# Shaping a minibinder for a four helix bundle protein

The target, a four helix bundle protein from Candidatus Kerfeldbacteria: MKEFKNYKDLDIWKKSFAFGLMIFDLCKKIPDNSVNRVLINQIIRSVTSIAGNIAEGSGASTKKDFINYLNNARKSAIETDNWRVFIFKTNQIASSSKEMLKAKSEEIIRILTTIIKNSKK

The 69-residue starting binder: SLEEDKAELADLEAQFGRIVQEYNRLMDELSDDADDIDEDEKAKIQAVLDKGIDLYDQIAAVMARIAAQ

The site is helical. Target V35, V38, L39, W83 and F86 form a hydrophobic patch facing binder helices 1 and 2, while target R74, K75 and K120 offer positive charge to the acidic loop between those helices. All structures and binding outcomes here are computed predictions, not measurements.

Each mutant alters the running best, initially the starting binder, and its changes carry forward only if predicted to help.

## D33E and G52L

Q: What do D33E in the loop and G52L in helix 2 do?

A: They are expected to hurt. E33 loses the salt bridge to target K120. L52 reaches target W83 and F86, which glycine hardly could, but binder I53 and Y56 lose contacts, perhaps through crowding.

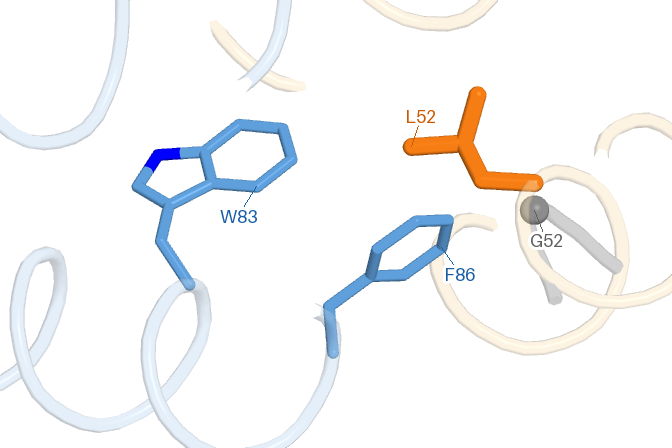
G52L beside target W83 and F86, with the old side chain gray, the new one orange and target residues blue. Throughout, dashed lines are the polar contacts of just the one model drawn; the description keeps to bonds found in a majority of the models.

## L49A and I53L

Q: How do L49A and I53L fare in helix 2?

A: The pair is expected to hurt. L49 rested against target F86, which alanine only grazes. L53 keeps target F86 and K89 but loses T90. Thinner packing is a plausible cause.

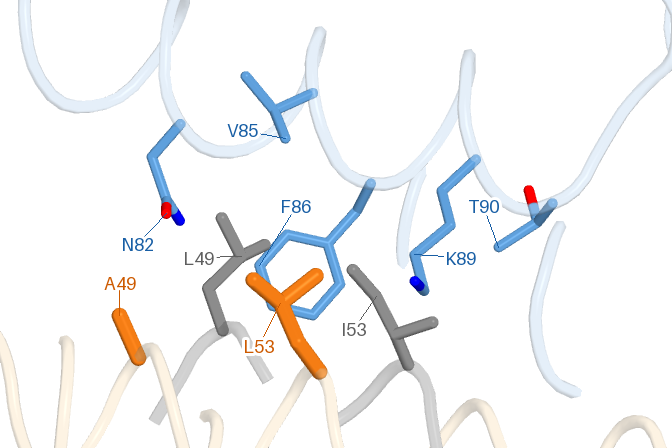
L49A and I53L near target N82, F86, K89 and T90.

## S31Q and Y56F

Q: What about S31Q in the loop with Y56F in helix 2?

A: This mutant is expected to hurt, and it cannot be placed reliably. S31 only brushed target K75, whereas Y56 hydrogen-bonded to target N36 and N91. Phenylalanine lacks tyrosine's hydroxyl, but either change could be responsible.

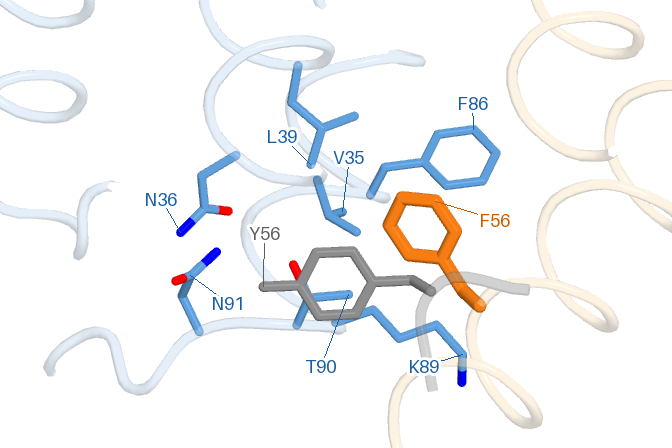
Y56F among target V35, N36, F86 and N91.

## Y56V

Q: What does Y56V do alone?

A: It is expected to help, and becomes the running best. Valine keeps target F86 and T90, giving up tyrosine's hydrogen bonds and its packing against target V35, N36 and L39. Lost contacts do not explain a gain; a compact side chain may simply seat helix 2 more comfortably.

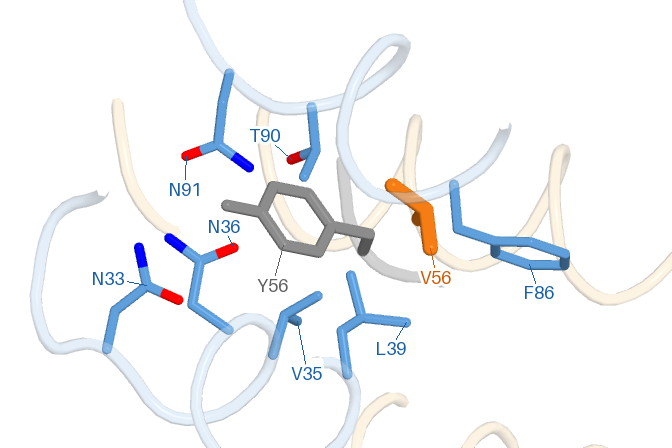
Y56V among target V35, N36, F86, T90 and N91.

## F16W and V20A

Q: How does helix 1 take F16W with V20A?

A: Little difference is expected, so the running best stands. W16 keeps phenylalanine's partners and adds packing and a backbone hydrogen bond at target V35. A20 retains target Q42 but loses W83. Gain and loss may cancel.

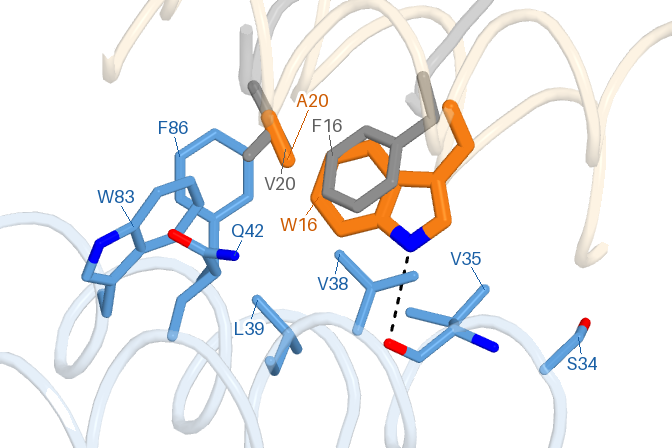
F16W and V20A facing target V35, Q42, W83 and F86.

## Y23K and M63F

Q: What follows from Y23K in helix 1 and M63F in helix 2?

A: They are expected to hurt badly, leaving no dependable pose. Y23 lay against target E79, N82 and W83, hydrogen-bonding to N82, and M63 touched target N33. Flexible lysine is probably a poor substitute for the ring, though its effect is not isolated.

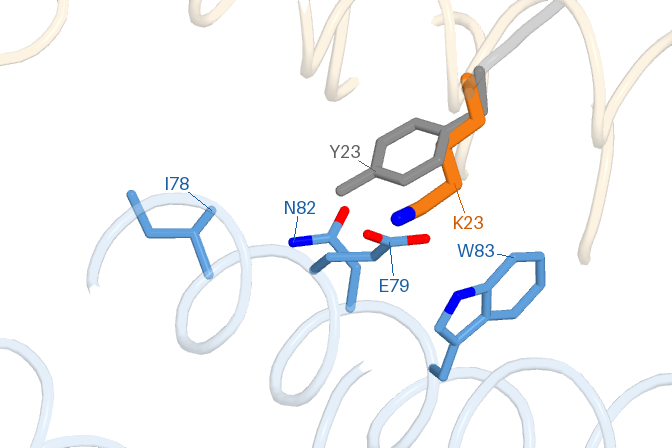
Y23K near target E79, N82 and W83.

## A34Q and I53Y

Q: What do A34Q in the loop and I53Y in helix 2 bring?

A: Together they are expected to help, and both carry forward. Position 34 shifts from target R74 to I78. Y53 adds target V85 to F86 and K89, suggesting that its ring covers more nonpolar surface. Neither change can take sole credit.

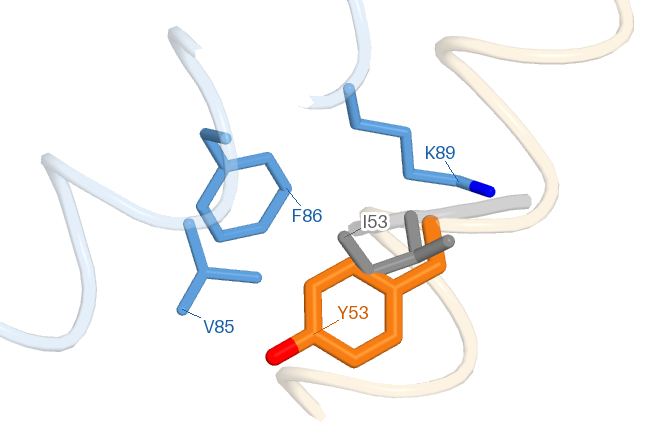
I53Y against target V85, F86 and K89.

## F16Y and N24H

Q: How do F16Y and N24H fare in helix 1?

A: The combination is expected to hurt greatly, and its placement is uncertain. F16 sat in the target's hydrophobic patch, where a hydroxyl may be costly to bury. N24 hydrogen-bonded to target Q42 and R45, a geometry histidine may not match.

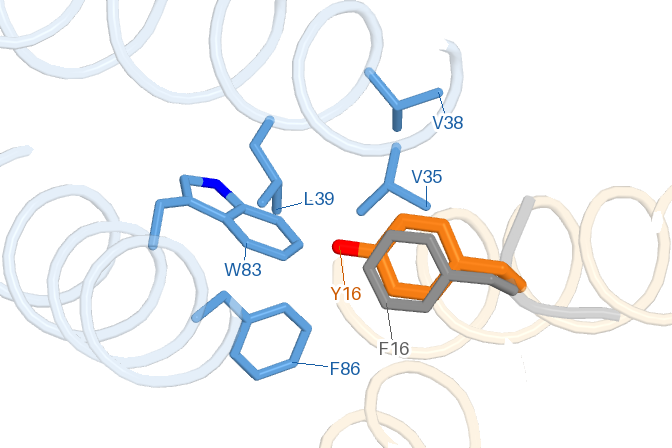
F16Y among target V35, V38, L39 and F86.

## V20E and V56Y

Q: What happens with V20E in helix 1 and V56Y in helix 2?

A: These changes are expected to hurt severely, and the binder adopts a different pose. V20 touched target V38, Q42 and W83; E20 finds no lasting partner. Position 56 leaves target F86, K89 and T90 for another surface, including F17 and F24. Added charge and bulk may disfavor the original fit.

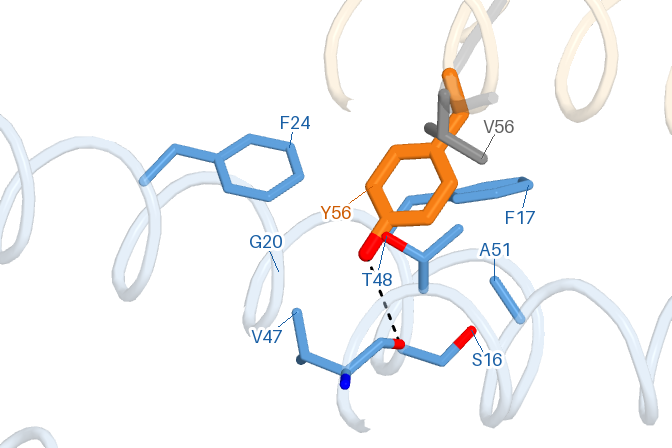
V56Y near target F17, F24, V47 and T48, with the old binder laid onto the new pose.

## D57F

Q: What does D57F do in helix 2?

A: It is expected to hurt a great deal. A salt bridge to target K89 becomes a glancing contact, and binder V56 loses that lysine too. Phenylalanine cannot complement the charge, which probably contributes.

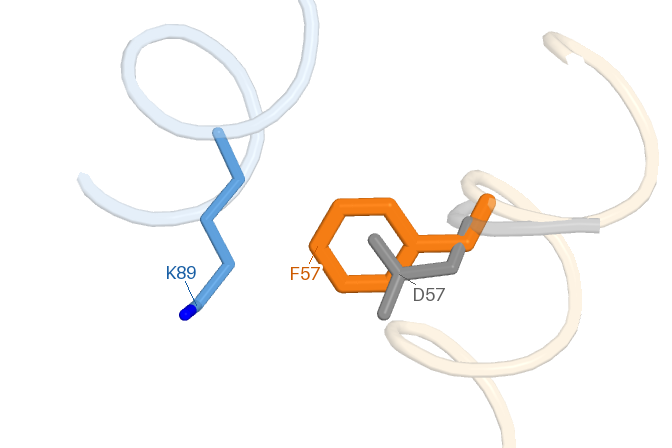
D57F beside target K89.

## E13Y and Y53F

Q: What about E13Y in helix 1 with Y53F in helix 2?

A: This pair is expected to hurt sharply, with no trustworthy pose. E13 hydrogen-bonded to target S34, and Y53 covered target V85, F86 and K89. F53 keeps the ring, which casts suspicion on E13Y without settling the matter.

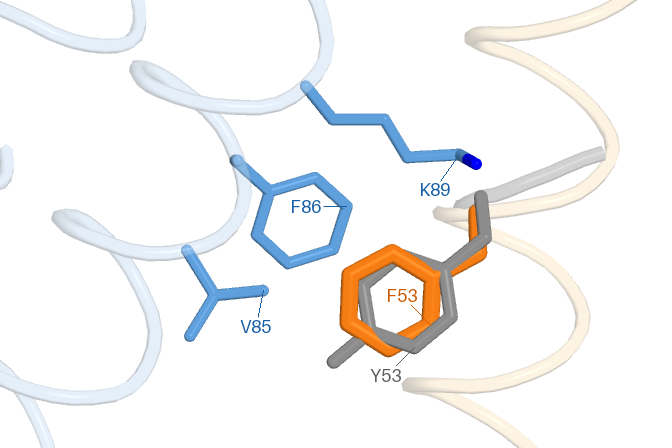
Y53F beside target V85, F86 and K89.

## Q34D and G52L

Q: How do Q34D in the loop and G52L in helix 2 turn out?

A: They are expected to hurt considerably, and no clear pose emerges. Q34 leaned on target I78, a poor partner for a short, charged aspartate, while G52 skimmed target F86. Both mutants containing L52 fare worse, hinting at limited room, but neither isolates it.

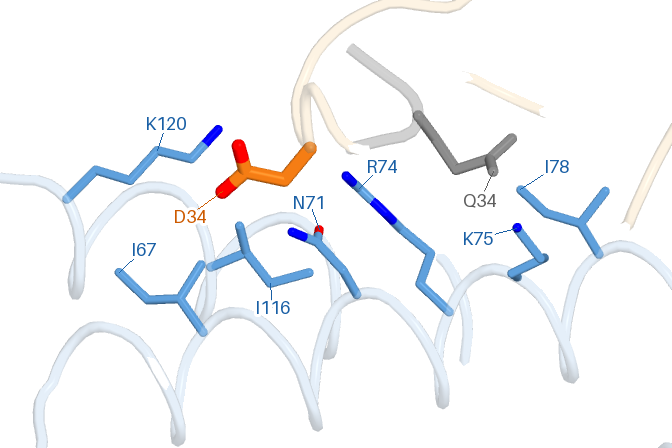
Q34D near target R74, K75 and I78, with the mutant laid onto the earlier design's pose.

## L49R and M63G

Q: What comes of L49R and M63G in helix 2?

A: The mutant is expected to help and becomes the running best. R49 trades packing against target N82 and F86 for a hydrogen bond to N82, whose amide can accept one from arginine. G63 drops a faint contact with target N33. Binder Q34 gains a hydrogen bond to target R74, while binder Y23 loses its own to target N82 and binder D57 loses its salt bridge. The new bonds may outweigh these losses, but each change's share is unknown.

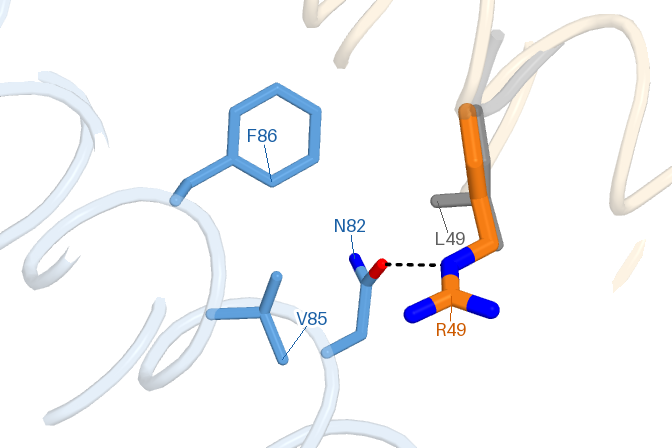
L49R near target N82, V85 and F86.

## V56Y and G63M

Q: What do V56Y and G63M do to helix 2?

A: They are expected to hurt markedly. Y56 keeps target F86 and T90, adding V35 and a hydrogen bond to the T90 backbone, and M63 regains target N33. However, binder D33 and Q34 lose their bonds to target R74, so local gains may come at the loop's expense.

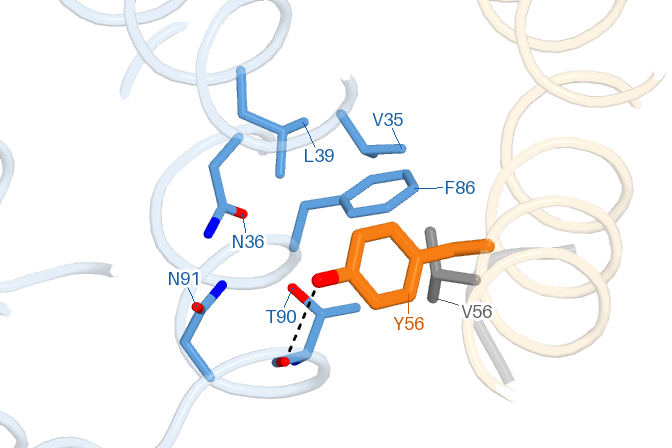
V56Y among target V35, F86 and T90.

## R49L and V56Y

Q: And R49L with V56Y?

A: This too is expected to hurt badly. L49 touches target N82 without hydrogen-bonding, although binder Y23 recovers its bond there. Y56 gains target V35 and a bond to the T90 backbone but leaves F86, possibly because the ring fits poorly.

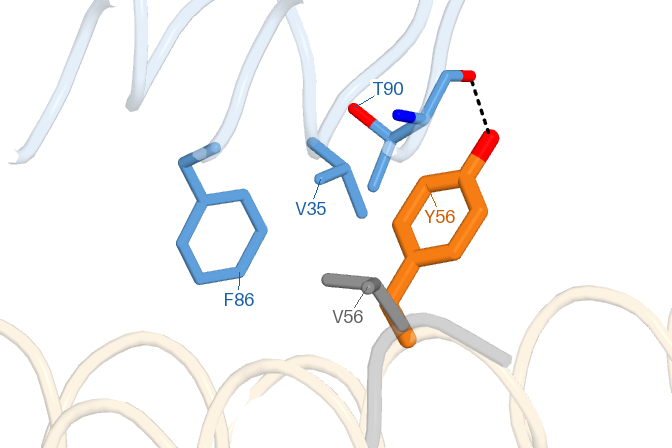
V56Y beside target V35, F86 and T90.

## V20E and Q34A

Q: How do V20E in helix 1 and Q34A in the loop fare?

A: The two are expected to hurt greatly. E20 keeps valine's partners and adds a hydrogen bond to target Q42, but burying its charge beside target V38 and W83 is probably costly. A34 gives up glutamine's hydrogen bond to target R74 and its contact with K75.

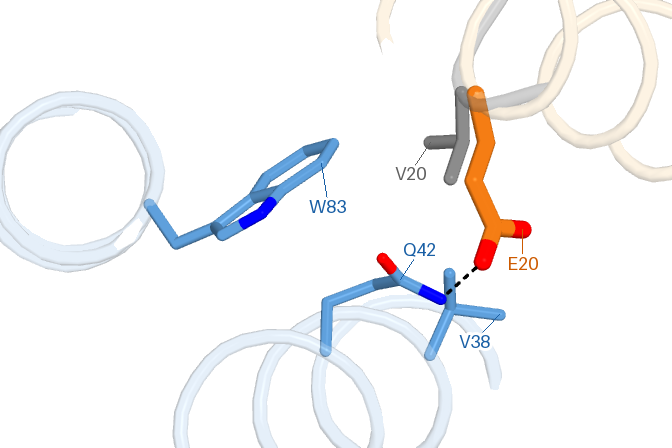
V20E facing target V38, Q42 and W83.

## V56Y

Q: What does V56Y do alone?

A: Even alone, it is expected to hurt severely. Tyrosine swaps target F86 for V35, and binder D33 loses salt bridges to target R74 and K120. Bulk here seems to disturb distant contacts, and could account for much of the loss in the paired V56Y mutants.

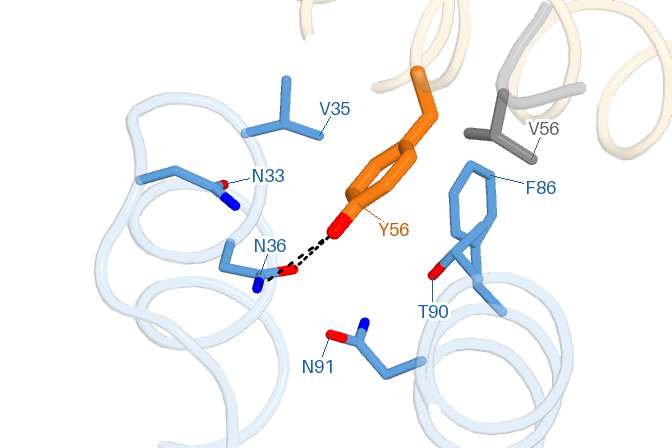
V56Y near target V35, N36, F86 and T90.

## What this target wants

The best design overall carries A34Q, L49R, I53Y, Y56V and M63G. Its interface is confidently modelled, and it is predicted to bind far better than the start.

Its sequence: SLEEDKAELADLEAQFGRIVQEYNRLMDELSDDQDDIDEDEKAKIQAVRDKGYDLVDQIAAVGARIAAQ

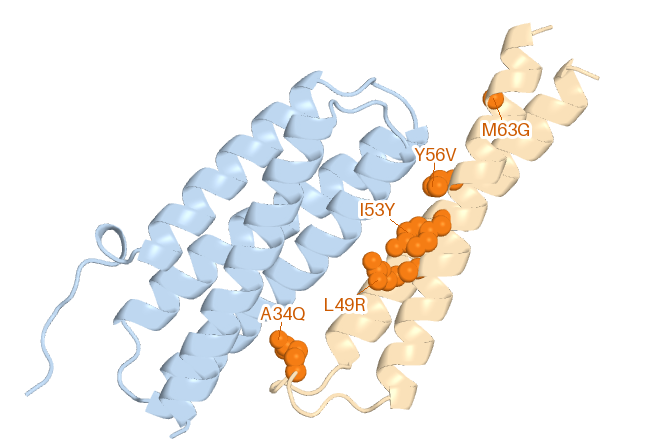
The final complex, with the target pale blue, the binder pale orange and side chains that differ from the start as orange spheres.

On binder helix 1, the predictions favor an aromatic F16 and a small nonpolar V20 against the hydrophobic patch, the Y23 ring beside target W83, and N24 hydrogen-bonding to target Q42. In the loop, they favor acidic D33 and D35 opposite target R74 and K120, with a neutral, polar Q34 between them.

On helix 2, they favor a compact hydrophobic residue at 56 against target F86 and T90, the best-isolated lesson. An aromatic Y53 over target V85 and F86, and R49 bonding to target N82, have support only from paired changes.

The predictions argue directly against tyrosine at binder position 56 and phenylalanine at 57. Less certainly, they disfavor glutamate at 20, lysine at 23, aspartate at 34 and leucine at 52.